# Mutating a nanobody against an actinomycete DUF222 protein

The target is a DUF222 domain-containing protein from Actinomycetes, possibly a single domain: MTIEEPQMPSARQIALANVVVDIERSAARIGWDHAPSLYALVHTSQLLAQPDLPEDIAQQIRKGWDGSEEHLSAVIQEDLREDDLEEVLGHLGWPEQVAGAAITVERLVVPPEVEDQAPEDPEEAIQFISNHPSRADVRLAVGALRTGESWCALRTKAFDSDDKVGQGTNLIPNLVDALLASLEPDVD

The binder starts as this nanobody: QVQLVESGGGLVQAGGSLRLSCAASGSILVIFYMGWYRQAPGKERELVAAIFLGGSTKYADSVKGRFTISRDNAKNTVYLQMNSLKPEDTAVYYCNFLILEDTSSGPKLYTYWGKGTPVTVSS

Backbone model:
């Protein structure tokens, strides 16, 4: 008789979850109304091995490192424009040494019937949704690794505290899929 | 499409109890939070209680210790147990969910509001 062991998250899954939560909490300290941000996820050990790394920066990275070979550091890329987010995600490619990618983005969420009631003119529709009393403001943080792991965090503006952040592996499937696709090697 | 169905409201004497429920049905991928709000005549809608994906809760000060929020994930249902009811609890109670819905255009994040269930607490 085989006794099934409890399912434990891998060290890689834990490292991804930790870096995504750190990204989201850093965004929360800055506040709301910010453009989407894109991050490269790199193994901290590989970052510290770079010959050009200034020593003062290396010391700060070591302070945050838990010593694990799986530990990840987030390297911010240029801030994204809100109107080109999906185009950027569709054309992303990452160097082989980049282990994963992460994104933060803010969304306005309304009931479906409110979405259906929006004016057809795009400018009027944005104003209608942005001012609607039933709206919820959310921040999404999503990360993925080349090996297929994912983690998502969702904070609402109405319940803006760390213990109210929803977390899980595939809570935002469209963004997870987009990040994973960007991490796949190009095929000729 | 997701639909919310509220039940359990009605007329009760002060000191009594009621249990509200709100069930979500439809193509639901994730429910990030479930909450109860109330609105008395001439007043703004106010949060009563909320329960989050990770199990944490929040209560309005006016109901703390008297009301208990809980969820049944298998039924996509939130409950509000309201004990020691006071006339000041008289209001229309609305459930509110934040849901990732599986739509024909792919997953979409929506908020949903119930139509409201009246609660009247008599002296």
């Amino acid at each position: 008789m085989t006794i099934e062991e409890p399912q434990m998250p891998s060290a890689r899954q834990i490292a991804l979850a930790n870096v995504v939560v750190d990204i989201e909490r850093s965004a929360a300290r800055i506040g709301w109304d910010h453009a989407p941000s894109l991050y490269a996820l790199v193994h901290t050990s590989q970052l510290l091995a770079q010959p050009d790394l200034p020593e003062d920066i290396a010391q700060q990275i070591r302070k945050g490192w838990d010593g694990s070979e799986e530990h990840l550091s987030a390297v911010i890329q240029e801030d994204l424009r809100e109107d080109d987010l999906e185009e950027v995600l569709g054309h992303l490619g990452w160097p082989e040494q980049v282990a994963g990618a992460a994104i933060t983005v803010e969304r306005l969420v309304v009931p479906p019937e409110v979405e259906d009631q929006a004016p057809e003119d795009p400018e009027e529709a944005i104003q209608f949704i942005s001012n609607h009393p039933s709206r919820a403001d959310v921040r999404l943080a999503v990360g993925a690794l080349r090996t297929g792991e994912s983690w998502c965090a969702l904070r609402t503006k109405a319940f803006d505290s760390d213990d109210k952040v929803g977390q899980g592996t595939n809570l935002i499937p469209n963004l997870v899929d987009a990040l994973l696709a960007s991490l796949e090697p190009d095929v000729d | 499409q997701v639909q919310l169905v509220e039940s359990g409201g009605g007329l009760v004497q002060a000191g009594g109890s009621l249990r509200l429920s709100c069930a979500a049905s439809g193509s639901i991928l994730v429910i990030f939070y479930m909450g109860w709000y109330r609105q008395a005549p001439g007043k703004e809608r106010e949060l009563v209680a909320a329960i989050f994906l990770g199990g944490s809760t929040k209560y309005a000060d006016s109901v703390k210790g008297r009301f208990t929020i809980s969820r049944d994930n298998a039924k996509n249902t939130v409950y509000l147990q309201m004990n020691s009811l006071k006339p000041e609890d008289t209001a229309v109670y609305y459930c509110n969910f934040l849901i990732l819905e599986d739509t024909s255009s792919g997953p979409k994040l929506y908020t949903y509001w119930g139509k409201g269930t009246p609660v009247t607490v008599s002296s």

The site combines the target's strand residues V109, L140, L154 and T156, loop residues V110, P111, F159, D163, K164, L171 and I172, and helical P112, E115, P173 and N174. Numbering runs sequentially along each chain, without an antibody scheme.

All structures and binding effects here are computed rather than measured, and may be mistaken. Each trial mutates the template, meaning the best design so far.

## Trial 1: F to V at position 32

Q: The binder's F32, in CDR1, rests against the target's L154 and L171. Does a valine variant hold on more tightly?

A: Seemingly not; its predicted grip loosens greatly. No reliable pose emerges, perhaps because valine is too short to bridge those leucines.

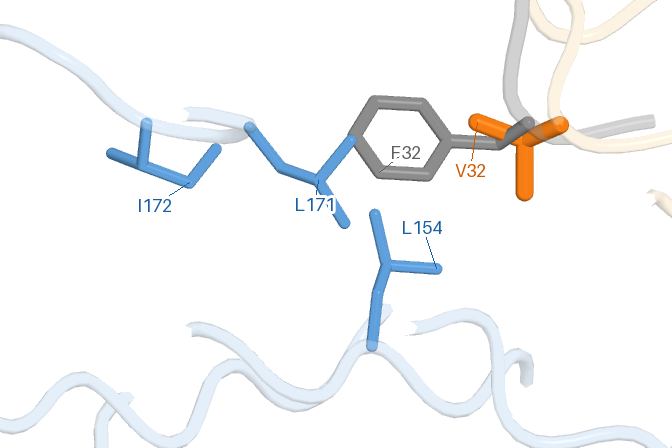
F to V at position 32, with the old side chain gray, the new one orange, and the target's L154, L171 and I172 blue. Only one of the repeated predictions is pictured each time, with dashes for its possible hydrogen bonds; some don't hold up in repeat predictions, and the text doesn't count them.

## Trial 2: T to I at position 111

Q: In CDR3, T111 touches the target's V109, V110 and P111 and hydrogen-bonds to V110, backbone to backbone. Does isoleucine bind more tightly?

A: No, about as tightly in the prediction, so threonine stays. Those contacts persist, suggesting the hydroxyl is dispensable. Elsewhere, the binder's L98 leaves the target's L154, and its P107 loses a backbone hydrogen bond to N174.

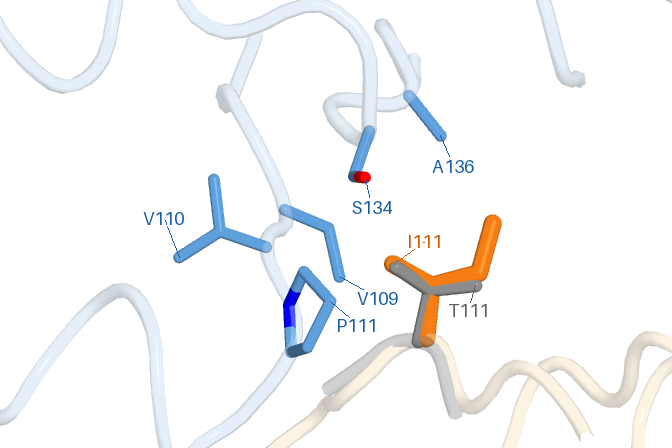
T to I at position 111, beside the target's V109, V110 and P111.

## Trial 3: V to I at position 30

Q: V30, in CDR1, leans on the target's L171. Would an isoleucine variant outcompete the template?

A: No, it is predicted to lose. Isoleucine still meets L171, while the binder's Q1 leaves the target's P112. The extra bulk may shift the binder, though the contacts give no clear cause.

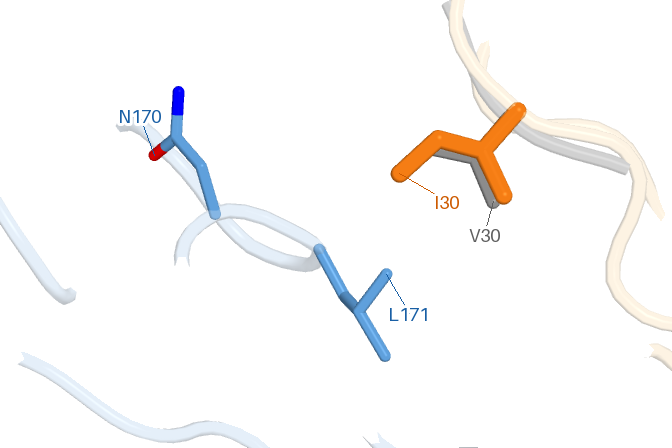
V to I at position 30, near the target's N170 and L171.

## Trial 4: L to V at position 109

Q: The binder's L109, in CDR3, nestles among the target's V109, L140 and L154. Is valine bad news for binding?

A: Yes, predicted binding suffers badly, and the pose becomes uncertain. Valine is hydrophobic too, but probably lacks the reach to cover this patch.

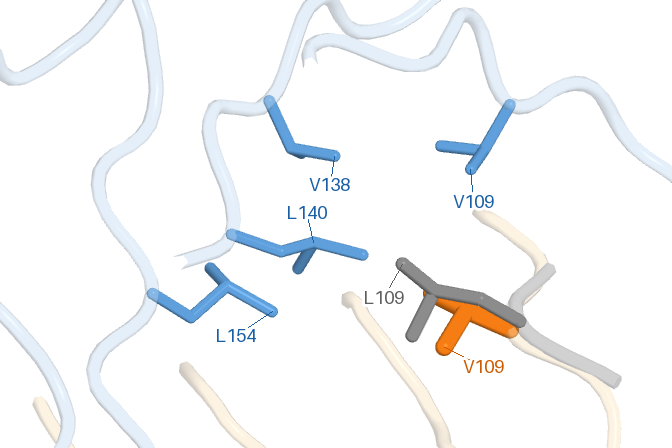
L to V at position 109, facing the target's V109, L140 and L154.

## Trial 5: Y to V at position 110

Q: Y110, in CDR3, lies against the target's P112 and E115 and hydrogen-bonds to E115. With valine here, which way would binding move?

A: Steeply downward, the prediction says, with no dependable pose. Valine likely cannot replace a ring that covers proline and carries a hydroxyl out to glutamate.

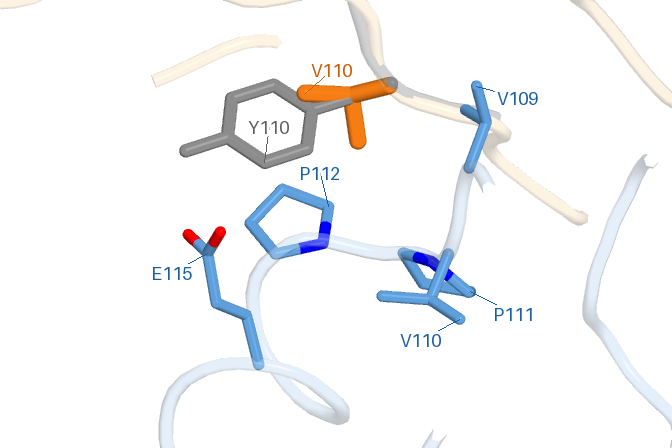
Y to V at position 110, overlaid on the template's pose near the target's P112 and E115.

## Trial 6: F to L at position 32

Q: The binder's F32 spans the target's L154 and L171. Does leucine retain, exceed or fall short of the template's binding?

A: It is predicted to fall far short. No convincing pose appears, so a longer aliphatic chain than valine's seems insufficient.

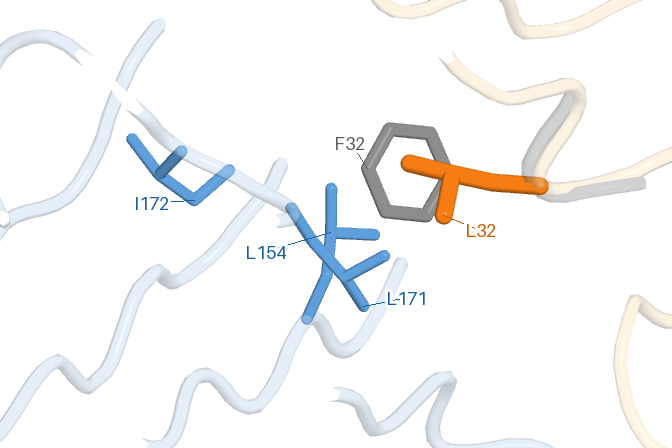
F to L at position 32, overlaid on the template's pose by the target's L154 and L171.

## Trial 7: F to I at position 32

Q: With isoleucine replacing the same ring against the target's L154 and L171, is the hold tighter?

A: Apparently not; the modelled grip weakens sharply, again without a trustworthy pose. The results at this position suggest a need for phenylalanine's broad, flat shape.

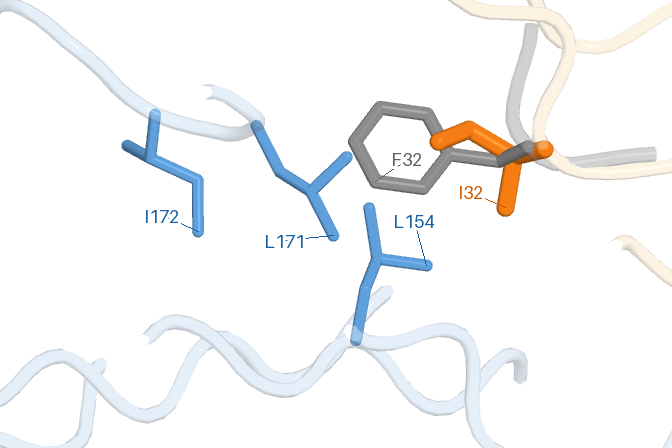
F to I at position 32, beside the target's L154 and L171.

## Trial 8: K to E at position 58

Q: K58, in CDR2, contacts the target's F159 and K164. Does a glutamate variant bind more tightly than the template?

A: Yes, more tightly by prediction, and it becomes the template. Both contacts remain, although the binder's P107 loses its hydrogen bond to N174. A negative charge plausibly suits K164 better than another lysine does.

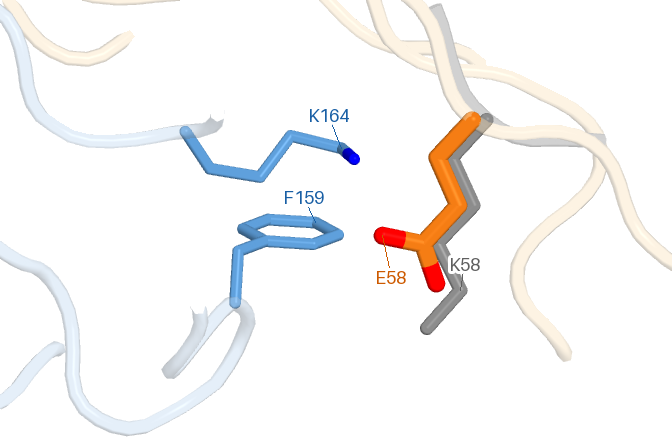
K to E at position 58, next to the target's F159 and K164.

## Trial 9: P to N at position 107

Q: P107, in CDR3, now sits against the target's P173. Would an asparagine variant outcompete the template?

A: No, it is expected to lose. The P173 contact survives and the binder's L100 gains the target's L171, so contacts do not explain the drop. Proline may help by stiffening the loop.

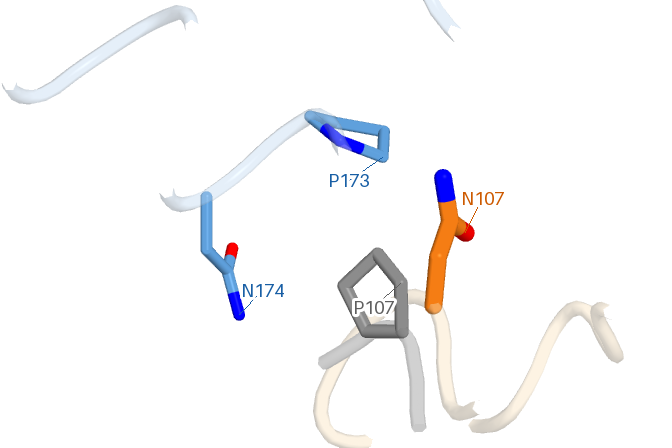
P to N at position 107, near the target's P173 and N174.

## Trial 10: E to R at position 58

Q: The binder's E58 touches the target's F159 and K164. Is arginine bad news?

A: Yes, predicted binding suffers. Arginine keeps F159 but loses K164, consistent with repulsion between positive charges.

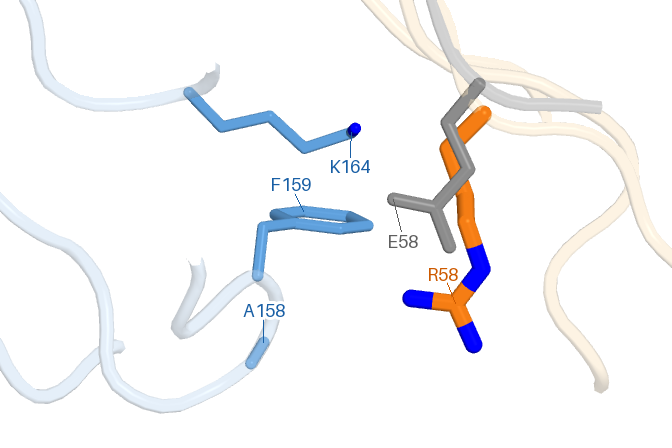
E to R at position 58, by the target's F159 and K164.

## Trial 11: L to I at position 98

Q: L98, in CDR3, presses on the target's V109 and L154. If the template acquires isoleucine, where does binding go?

A: Far downward in the prediction. Isoleucine only grazes the target's A136 and T156, and the binder's Y33 loses T156. Branching nearer the backbone probably steers it away from the hydrophobic patch.

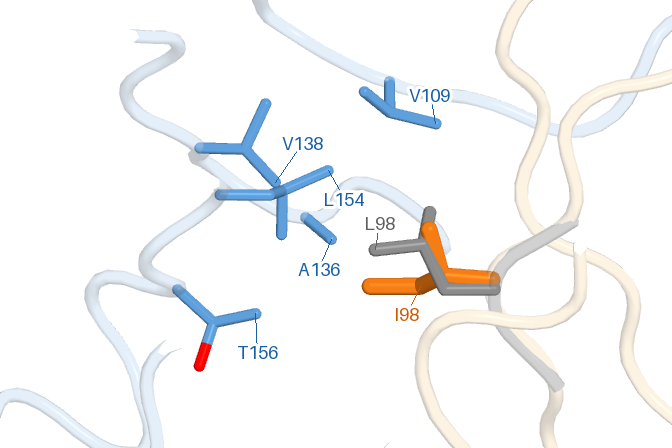
L to I at position 98, among the target's V109, A136, L154 and T156.

## Trial 12: Y to N at position 33

Q: Y33, in CDR1, lies on the target's T156 and F159. Does asparagine match, exceed or fall below the template's binding?

A: It is predicted to exceed it, and this variant becomes the template. Asparagine merely brushes both residues, while the binder's F32 gains the target's I172. Removing bulk may let that neighboring ring settle in better.

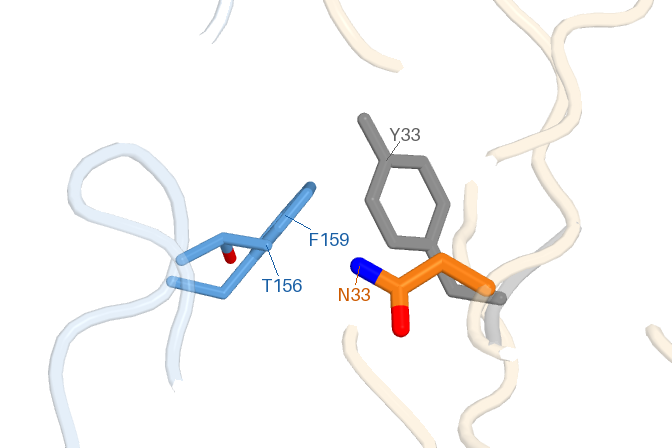
Y to N at position 33, facing the target's T156 and F159.

## Trial 13: L to W at position 109

Q: The binder's L109 meets the target's V109, L140 and L154. Does tryptophan give a firmer hold?

A: Seemingly not; the computed grip is far looser. The binder adopts a different pose in which tryptophan has no lasting contact. Its ring system is probably too large for leucine's place.

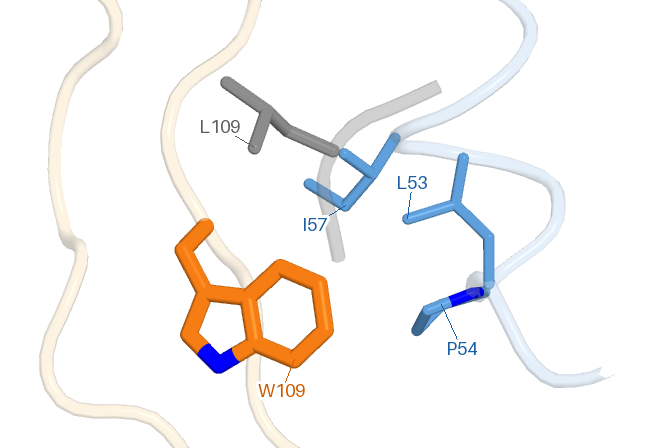
L to W at position 109, with the old binder overlaid on the new pose near the target's L53, P54 and I57.

## Trial 14: T to K at position 111

Q: The binder's T111 now touches the target's V109 and shares a backbone hydrogen bond with V110. Does lysine bind more tightly?

A: No, less tightly as modelled. The bond holds, but packing moves from V109 to V110, and the binder's L98 loses L154. A long, charged chain may suit this nonpolar stretch poorly.

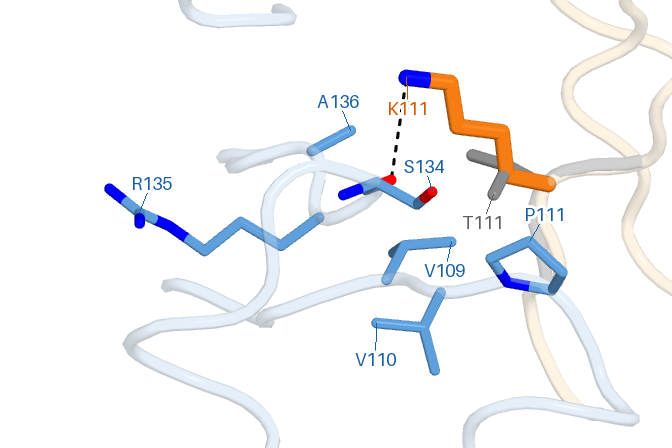
T to K at position 111, alongside the target's V109, V110 and P111.

## Trial 15: F to Y at position 52

Q: F52, in CDR2, rests on the target's F159 and K164. Would a tyrosine variant outcompete the template?

A: No, it is predicted to lose heavily, with no credible pose. The added hydroxyl may be crowded or buried without a partner.

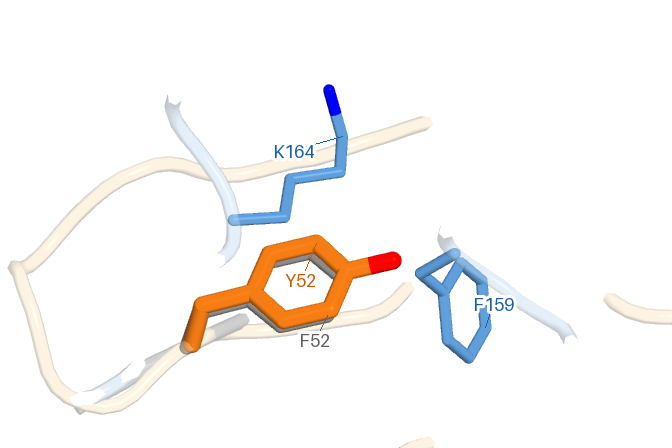
F to Y at position 52, overlaid on the template's pose by the target's F159 and K164.

## Trial 16: T to I at position 111

Q: On the current template, T111 contacts the target's V109 and bonds to V110's backbone. Is isoleucine bad news here?

A: No, the predicted news is neutral, and threonine stays. Isoleucine keeps both interactions and adds packing against V110 and P111, showing that extra contact need not improve a design.

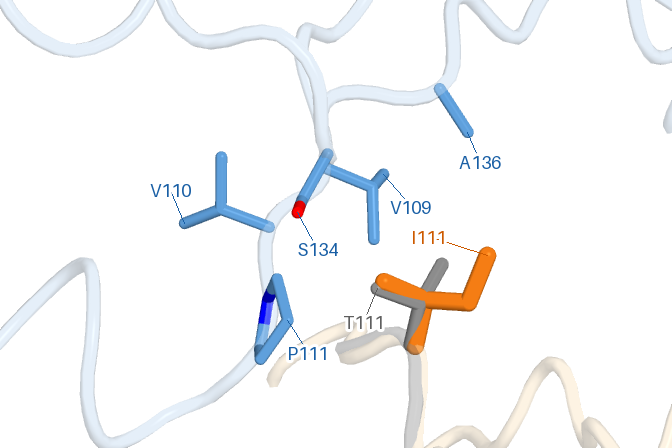
T to I at position 111, against the target's V109, V110 and P111.

## Trial 17: Y to N at position 110

Q: The binder's Y110 covers the target's P112 and E115, hydrogen-bonding to the latter. Which way would asparagine move binding?

A: Downward, according to the prediction. Asparagine keeps P112 but seems too short for E115. The binder's P107 regains its bond to N174, but F32 loses I172, L109 loses L140, and T111 loses its backbone bond, suggesting that tyrosine steadies the wider interface.

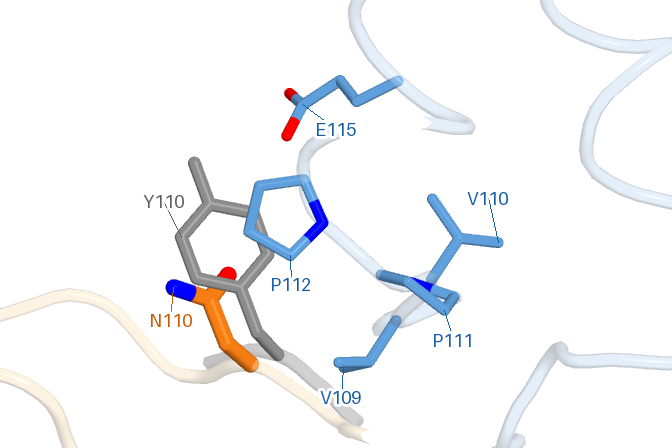
Y to N at position 110, near the target's P112 and E115.

## Trial 18: L to S at position 109

Q: The binder's L109 packs with the target's V109, L140 and L154. Does serine retain, exceed or fall short of the template's binding?

A: It falls far short in the prediction, leaving no reliable pose. Small, polar serine presumably leaves the hydrophobic patch uncovered.

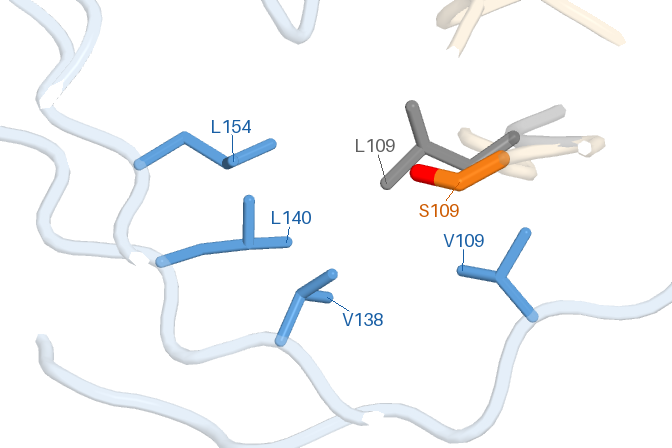
L to S at position 109, opposite the target's V109, L140 and L154.

## The resulting design

The best design carries K to E at position 58 and Y to N at position 33: QVQLVESGGGLVQAGGSLRLSCAASGSILVIFNMGWYRQAPGKERELVAAIFLGGSTEYADSVKGRFTISRDNAKNTVYLQMNSLKPEDTAVYYCNFLILEDTSSGPKLYTYWGKGTPVTVSS

It is predicted to bind far better than the start, with a confidently modelled interface that includes a salt bridge from the binder's K108 to the target's E115.

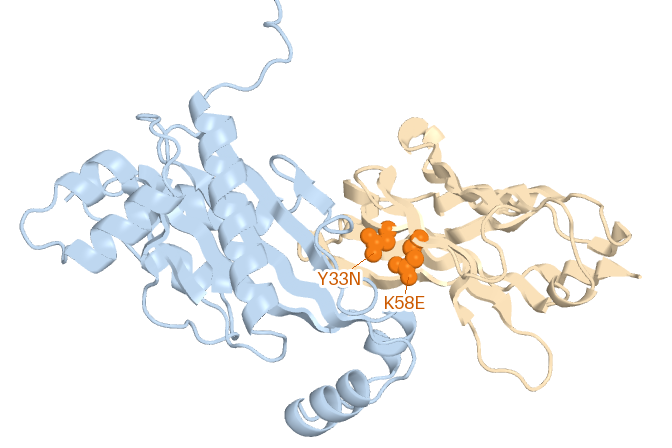
The final complex, with the target pale blue, the binder pale orange and the mutated side chains as orange spheres.

## What this target wants

The predictions favor closely fitted hydrophobic side chains around the target's L154: phenylalanine at binder position 32 and leucines at 98 and 109. They also favor phenylalanine at 52 against the target's F159, and tyrosine at 110 reaching P112 and E115.

Around these anchors, they prefer glutamate at binder position 58 near the target's K164, asparagine over tyrosine at 33, valine at 30 and proline at 107. Position 111 bonds through its backbone and accepts threonine or isoleucine.

The predictions argue against positive charge at 58 or 111, aliphatic replacements at 32, and shrinking 109 or 110. Even modest changes at the anchors, such as moving a branch at 98 or adding a hydroxyl at 52, are best avoided, as is a bulky tryptophan at 109.